# Side-chain swaps in a nanobody against a FERM domain-containing protein

The target is a FERM domain-containing protein from Protostomia, possibly a single domain of it: FYLQIKRNIYFNKVHCPLNTQCLLASYTVQSELGDFNPIEHQPGYLNNMQLIPEQNEDTERRISELHKLHRGLLPANAELNYLEHAKRLDFYGIDLHKAT

The starting nanobody, numbered sequentially along its chain, is: QVQLVESGGGPVEAGGSLRLSCAASGRITDNTAFAWFRQAPGKEREFLSVLIWGNGRTSIADSVKGRFTMSRDPAKITVYLQMNGLKPEDTAVYYCAAAPTIFLDLLLDGSDDNDWGQGTQVTVSS

Predicted structure:
């Protein structure tokens, strides 16, 4: 379920605001990389992760700022936060599917 | 559901400093985030800073970075905005907002669904 929601946002371009996309991405980063570490996570550390459809230097900076705010959030809790927020988006996506 | 009361605004000369307070009550947990916004006459509300209650981490908007800092006092359940090097363009009503951290995107966007204080006026004279 978690992986399917991430895939739907990335490939199906679910309609959500940029801050929402960056917040969801930041939970993914926190879950996969752990707490922000300035030694390991030098500028550009997100280049190799496909987090959002329109990923550029500005959006990576936004995601990184949010990643820094998540210090202490355990991977399981980051995934739960992602899923709780995505429930709102899933309702939205269900309505779009019904229209087709 | 968080109640917020801002204080500490007022007139100040350019180059001066003020510390705004936002006293909070209600359900405040490690998963509550607080933000400061401001709104000048005829302008849209501007995000200034955010603080995560549980870990004390903050982020500051580029427009005020180096002059403004956000902090908290857990004993008083209060967040602060320290404003230094004030300029006439900082004249605005300053608002405190709160939301659960899972809705940090709505907080950053200044959504009406956040919990809001009533604001405190800051007036910077030249």
């Amino acid at each position: 379920f978690y992986l399917q929601i991430k895939r739907n946002i990335y490939f199906n371009k679910v309609h959500c605001p940029l801050n929402t996309q960056c917040l969801l991405a930041s939970y993914t980063v926190q879950s996969e990389l752990g707490d922000f570490n300035p030694i390991e996570h030098q500028p550009g550390y997100l280049n190799n992760m496909q987090l959002i459809p329109e990923q550029n230097e500005d959006t990576e900076r936004r995601i990184s700022e949010l990643h820094k705010l998540h210090r202490g959030l355990l991977p399981a809790n980051a995934e739960l936060n992602y899923l709780e927020h995505a429930k709102r988006l899933d309702f939205y996506g269900i309505d779009l599917h019904k229209a087709t | 559901q968080v109640q917020l009361v801002e204080s500490g605004g007022g007139p100040v000369e350019a180059g001066g400093s003020l510390r705004l307070s936002c006293a909070a009550s209600g359900r405040i947990t490690d998963n509550t985030a607080f933000a400061w916004f401001r709104q000048a006459p005829g302008k849209e509300r501007e995000f200034l800073s955010v603080l995560i209650w549980g870990n004390g981490r903050t982020s500051i908007a580029d427009s005020v970075k180096g002059r403004f800092t956000m902090s908290r006092d857990p004993a008083k359940i209060t967040v602060y905005l320290q404003m230094n090097g004030l300029k006439p363009e900082d004249t605005a009503v300053y608002y405190c907002a709160a939301a659960p951290t899972i809705f940090l995107d709505l907080l950053l966007d200044g959504s009406d669904d956040n919990d809001w204080g009533q604001g405190t006026q800051v007036t910077v004279s030249s």

All structures and binding changes here are computed predictions, not experimental observations.

Candidate 1. With the starting nanobody as the reference, swapping serine 59 to lysine is predicted to be very harmful. In the reference, this CDR2 serine hydrogen-bonds to the target's Glu65 and rests against its Leu69. Lysine could in principle pair with glutamate, but the candidate cannot be placed reliably on the target. Its long side chain may not fit where a small hydroxyl does.

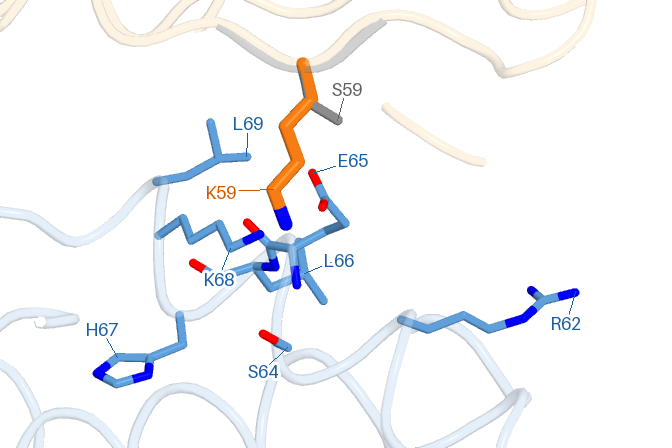
Serine 59 to lysine, overlaid on the reference pose near target Glu65 and Leu69, with the old side chain gray, the new one orange and target residues blue. The close-ups each come from a single predicted structure, whose polar contacts are dashed; the text follows the consensus of the predictions, so the two can differ.

Candidate 2. Asparagine 55 to lysine and leucine 108 to asparagine together make predicted affinity fall sharply. In the reference, Asn55 of CDR2 hydrogen-bonds to the target backbone at Leu69 and Arg71, while Leu108 of CDR3 only grazes target Asn19 and Leu66. No dependable binding position emerges. Lysine would replace a short amide with a positive charge near an arginine, although either swap could be responsible.

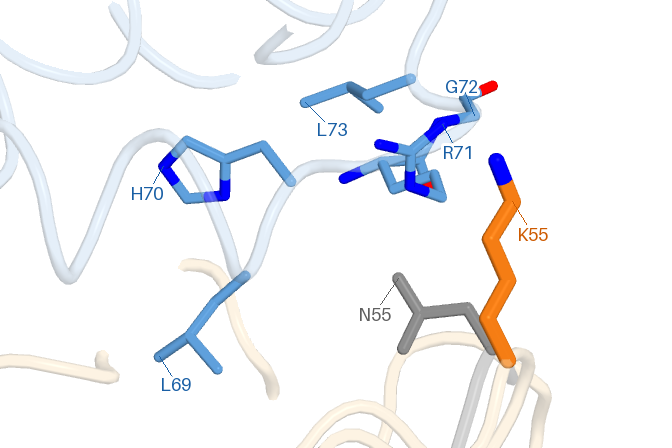
Asparagine 55 to lysine, overlaid on the reference pose beside target Leu69, His70 and Arg71.

Candidate 3. Changing arginine 57 to alanine is predicted to be helpful. The CDR2 arginine lies against target Leu69 and Arg71, bringing two positive charges together. Alanine keeps the Leu69 contact and removes that pairing. Relief of repulsion probably outweighs the packing lost elsewhere, between binder Ser59 and target Leu69 and between binder Leu104 and target Leu66. This candidate becomes the reference.

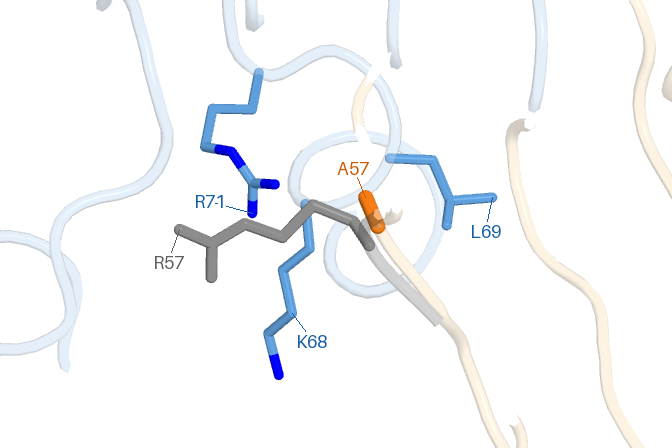
Arginine 57 to alanine, with target Lys68, Leu69 and Arg71.

Candidate 4. With threonine 58 to glutamate and leucine 108 to proline, the nanobody is expected to be a weaker binder. CDR2 position 58 only brushes target Leu69 either way, and Pro108 gives up the leucine's faint contacts. The binder's Ser59, Ile102 and Leu104 gain packing, but its Asp109 loses both its hydrogen bond and its packing with target Asn19. Proline restricts the backbone and may pull this neighboring aspartate out of place. The reference stays.

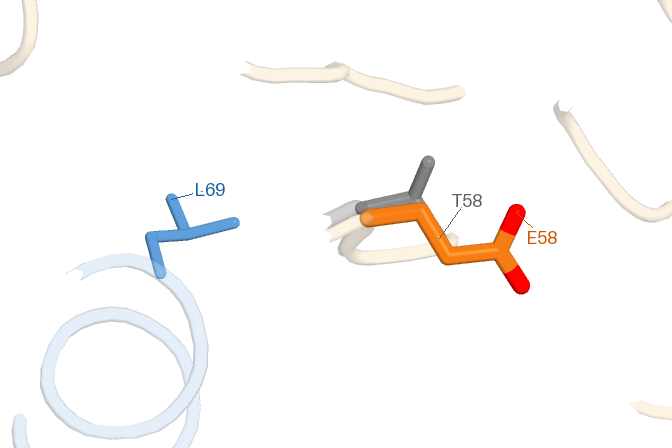
Threonine 58 to glutamate, near target Leu69.

Candidate 5. Swapping isoleucine 52 to valine and leucine 104 to asparagine is predicted to be highly harmful. In the reference, Ile52 of CDR2 sits against target Leu69, and Leu104 of CDR3 against target Leu23. Valine shortens one hydrophobic side chain and asparagine makes the other polar, so both could cover these leucines less well. The candidate finds no reliable pose and is dropped.

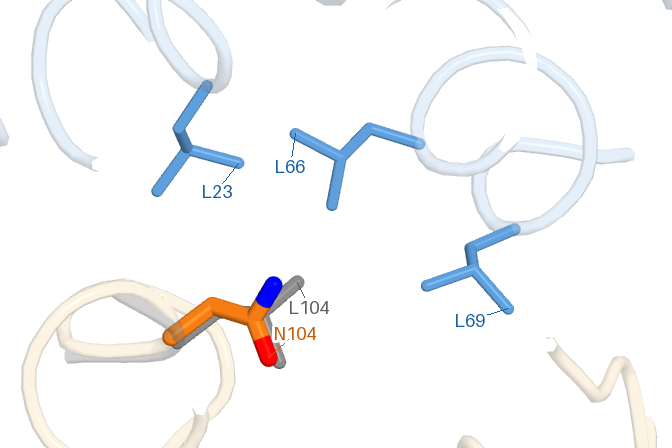
Leucine 104 to asparagine, overlaid on the reference pose among target Leu23, Leu66 and Leu69.

Candidate 6. Predicted affinity rises with isoleucine 52 to threonine and leucine 106 to asparagine. Thr52 trades packing against target Leu69 for a hydrogen bond to that residue's backbone. In CDR3, Leu106 only skims target Arg88, and Asn106 has no lasting contact. The binder's Ile102 and Phe103 gain packing against target His85, while its Asp105 loses a salt bridge to Arg88. The new contacts may outweigh that loss, but neither swap can take the credit alone. Both enter the reference.

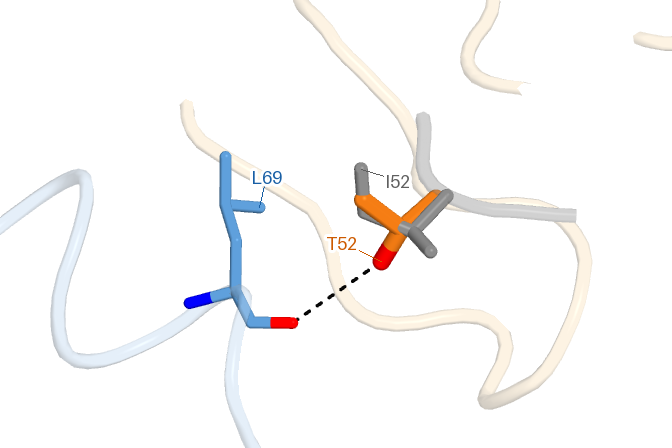
Isoleucine 52 to threonine, beside target Leu69.

Candidate 7. Isoleucine 28 to threonine, paired with isoleucine 102 to leucine, is expected to give a stronger binder. Position 28 in CDR1 makes no consistent target contact before or after. Ile102 lies against target Glu84 and His85, with a hydrogen bond from its backbone to His85. Leucine loses that bond but extends the packing to target Asn81. Branching farther from the backbone may suit this helical surface, though the swaps are not tested separately. This is the new reference.

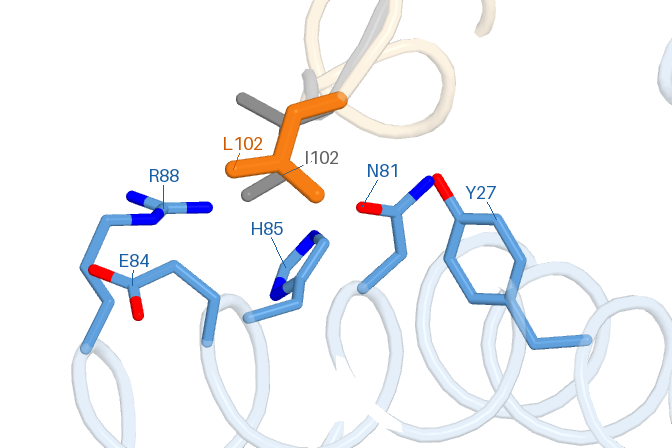
Isoleucine 102 to leucine, with target Asn81, Glu84 and His85.

Candidate 8. Changing aspartate 105 to isoleucine and aspartate 109 to glycine brings a large fall in predicted affinity. Asp105 nestles among target Asn19, Thr20, Leu23 and His85, hydrogen-bonding to Thr20 and His85. Isoleucine still touches the first three but cannot make those bonds, and Gly109 gives up the hydrogen bond and packing with Asn19. Binder Leu102 gains a backbone bond to His85 but loses Asn81, and binder Leu104 loses the contact it now has with target Leu69. Filling space seems a poor substitute for this polar network, and the reference stands.

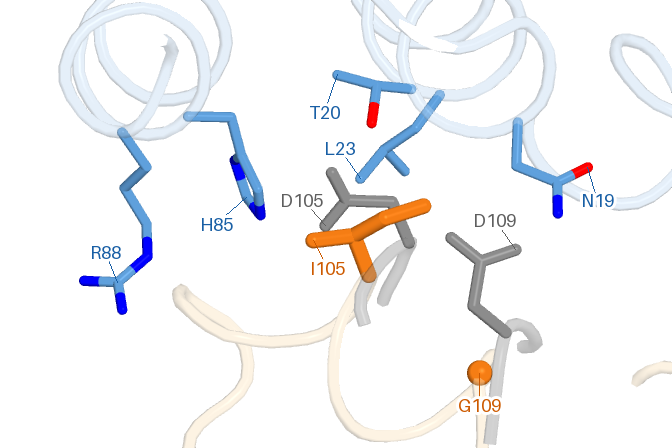
Aspartate 105 to isoleucine and aspartate 109 to glycine, with target Asn19, Thr20, Leu23 and His85.

Candidate 9. Asparagine 55 to serine with alanine 57 to valine is predicted to be very harmful. Ser55 only grazes target Leu69 and Arg71, losing the asparagine's hydrogen bonds. Val57 touches Arg71 as well as Leu69, but a salt bridge between the binder's framework Asp62 and target Arg61 disappears. Serine is probably too short to reach the target backbone, and valine's bulk may shift the loop. Neither swap is kept.

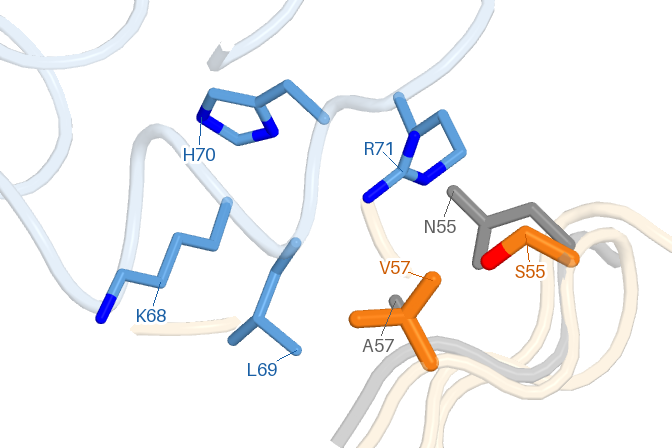
Alanine 57 to valine and asparagine 55 to serine, beside target Leu69 and Arg71.

Candidate 10. With leucine 102 to serine and aspartate 105 to histidine, a much weaker binder is expected. Ser102 makes a hydrogen bond to target Arg88 but abandons the packing along Asn81, Glu84 and His85. His105 retains only a faint touch on target Leu23, perhaps because its ring does not fit the aspartate's site. Binder Asp109 also loses its packing against target Asn19. One new bond apparently cannot repay these losses, so the reference is unchanged.

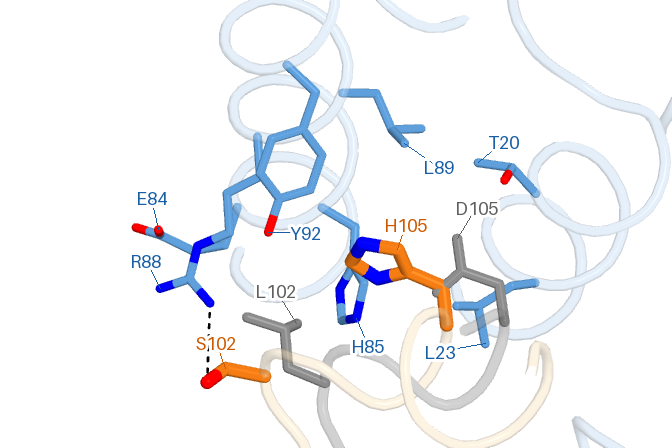
Aspartate 105 to histidine and leucine 102 to serine, with target Thr20, Leu23, Glu84, His85 and Arg88.

Candidate 11. Predicted affinity falls with asparagine 55 to serine and asparagine 106 to lysine. Ser55 keeps a hydrogen bond from its own backbone to target Arg71, but the side-chain bonds to the target backbone are gone. Position 106 stays out of regular contact, and binder Thr52 gains packing against target Leu69. The missing amide is the likeliest cause, though lysine may contribute. The reference holds.

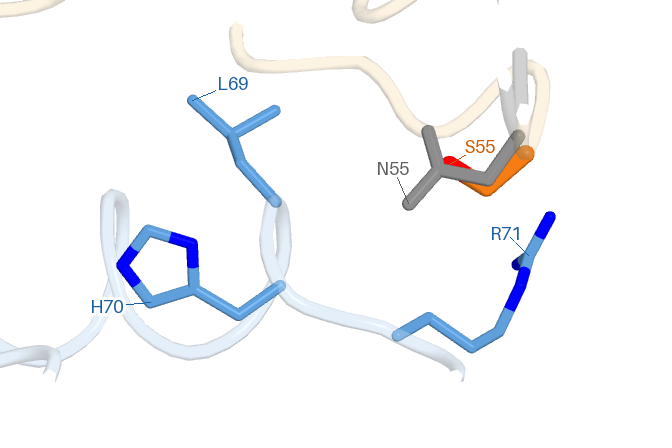
Asparagine 55 to serine, near target Leu69, His70 and Arg71.

Candidate 12. Swapping phenylalanine 103 to leucine and aspartate 109 to tyrosine is predicted to be harmful. Phe103 spans target His85 and Arg88, flat groups that suit an aromatic ring, whereas leucine reaches only Arg88. Tyr109 merely brushes target Asn19, losing the aspartate's hydrogen bond. Either loss could explain the result, and both swaps are discarded.

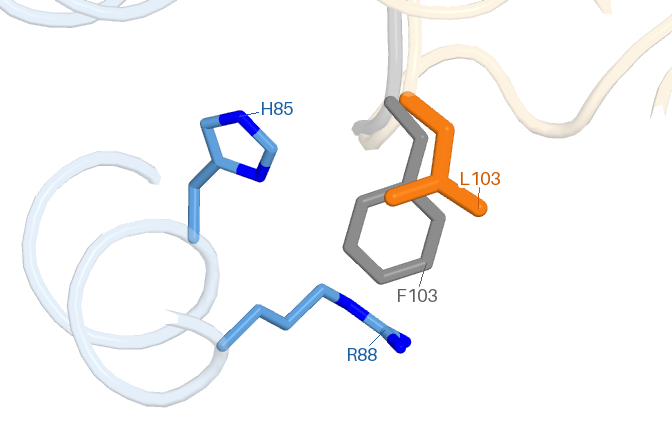
Phenylalanine 103 to leucine, with target His85 and Arg88.

Candidate 13. Threonine 52 to isoleucine together with asparagine 55 to serine is expected to make a weaker binder. In the current reference, Thr52 has only slight contact with target Leu69. Isoleucine restores packing there, as does binder Ser59, but binder Leu104 loses Leu69 and binder Leu102 loses target Asn81. Ser55 again keeps only its backbone bond to target Arg71. Extra packing in CDR2 does not appear to replace the amide's bonds, and the reference remains.

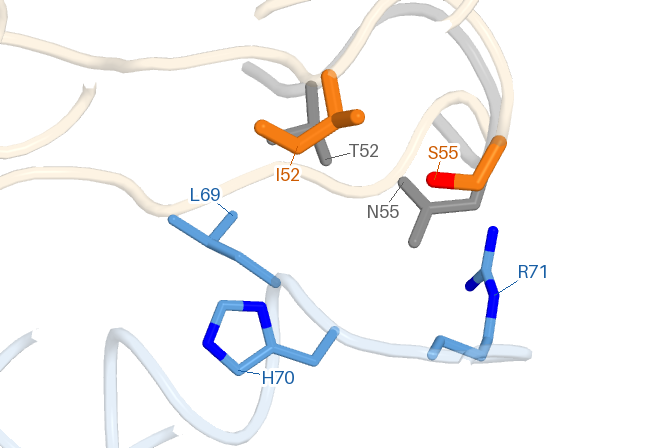
Asparagine 55 to serine and threonine 52 to isoleucine, with target Leu69, His70 and Arg71.

Candidate 14. Valine 50 to tryptophan and aspartate 105 to serine send predicted affinity steeply down. Val50 of CDR2 rests against target Leu69 in the reference, where a large ring might crowd the interface. Ser105 would lack the aspartate's charge and reach toward target Thr20 and His85. No trustworthy pose is available to check either idea, and the candidate is set aside.

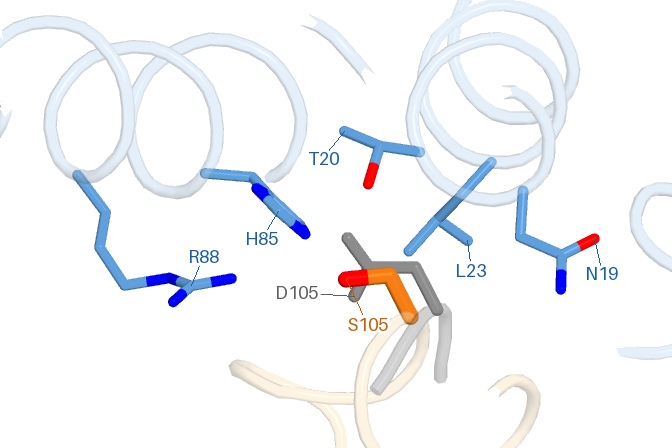
Aspartate 105 to serine, overlaid on the reference pose near target Thr20, Leu23 and His85.

Candidate 15. Changing asparagine 106 to leucine and serine 111 to aspartate is predicted to be highly harmful. Neither CDR3 position holds a target contact before or after, so the contacts do not explain the result. An effect on the loop's shape is possible but unproven. The reference stays.

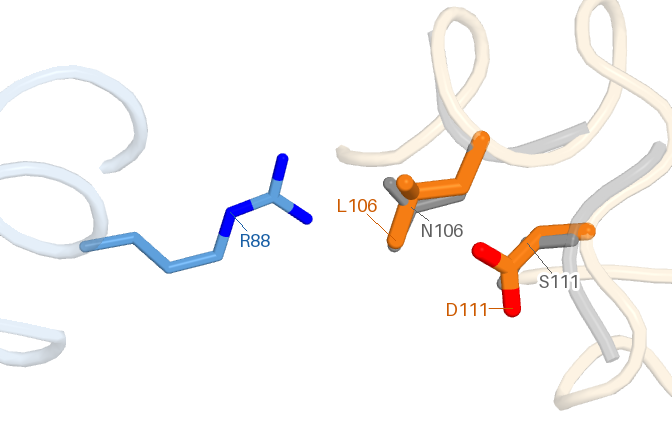
Asparagine 106 to leucine and serine 111 to aspartate, with target Arg88.

Candidate 16. Leucine 102 to proline with asparagine 106 to lysine is expected to yield a far weaker binder. Pro102 keeps target Asn81 and Glu84 but loses His85, while Lys106 remains uninvolved. The backbone of binder Thr101 gains a hydrogen bond to target Tyr27, yet the contacts of binder Asp62 with target Arg61 and binder Leu104 with target Leu69 vanish. Proline may reshape CDR3 enough to shift the nanobody. Neither swap is carried forward.

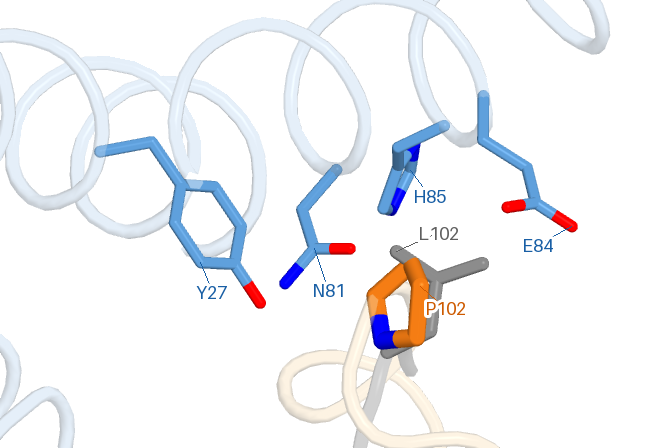
Leucine 102 to proline, with target Tyr27, Asn81, Glu84 and His85.

Candidate 17. With leucine 104 to valine and leucine 108 to glutamine, predicted affinity falls a long way. In the reference, Leu104 bridges target Leu23 and Leu69, while Leu108 lightly touches target Asn19 and Leu66. The candidate has no reliable placement. Valine may be too short to bridge the leucines, or Leu108 may matter more than its contacts suggest, since every candidate replacing it fares worse. The reference is retained.

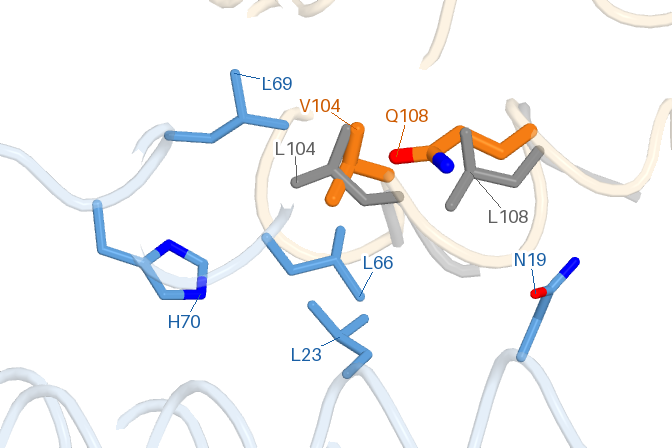
Leucine 104 to valine and leucine 108 to glutamine, overlaid on the reference pose near target Asn19, Leu23, Leu66 and Leu69.

The best design overall is candidate 7, which carries isoleucine 28 to threonine, isoleucine 52 to threonine, arginine 57 to alanine, isoleucine 102 to leucine and leucine 106 to asparagine. It is expected to be a much stronger binder than the starting nanobody, although its modelled interface is only moderately certain.

Its sequence is: QVQLVESGGGPVEAGGSLRLSCAASGRTTDNTAFAWFRQAPGKEREFLSVLTWGNGATSIADSVKGRFTMSRDPAKITVYLQMNGLKPEDTAVYYCAAAPTLFLDNLLDGSDDNDWGQGTQVTVSS

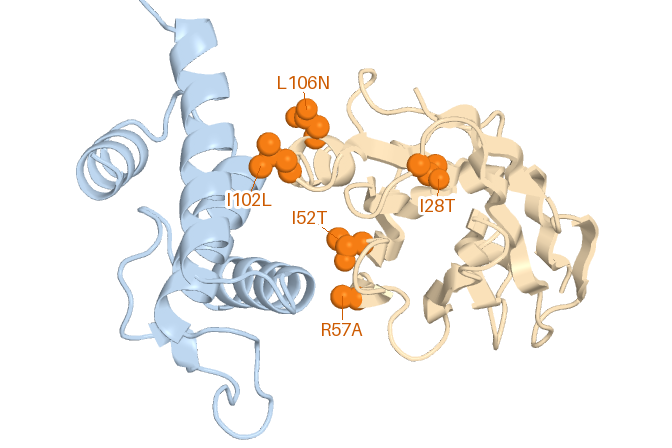
The whole final complex, with the target pale blue, the binder pale orange and side chains that differ from the start as orange spheres.

Around target Leu69, the predictions favor compact CDR2 side chains: valine at 50, threonine at 52, alanine at 57 and a serine at 59 that bonds to target Glu65. They also favor an asparagine at 55 that reaches the target backbone, and the framework's Asp62 pairs with target Arg61. In CDR3, they favor leucine at 102 along target Asn81, Glu84 and His85, an aromatic ring at 103 against His85 and Arg88, and leucine at 104 between Leu23 and Leu69. Aspartates at 105 and 109 supply hydrogen bonds to target Thr20, His85 and Asn19.

The predictions disfavor positive charge near target Arg71, long or bulky side chains at binder positions 50 and 59, shortening Asn55 or Leu104, replacing Leu108 or either interface aspartate in CDR3, and proline at 102 or 108. Most of these preferences come from paired swaps, so the evidence for individual positions is firmest for the binder's Ala57 and Ser59.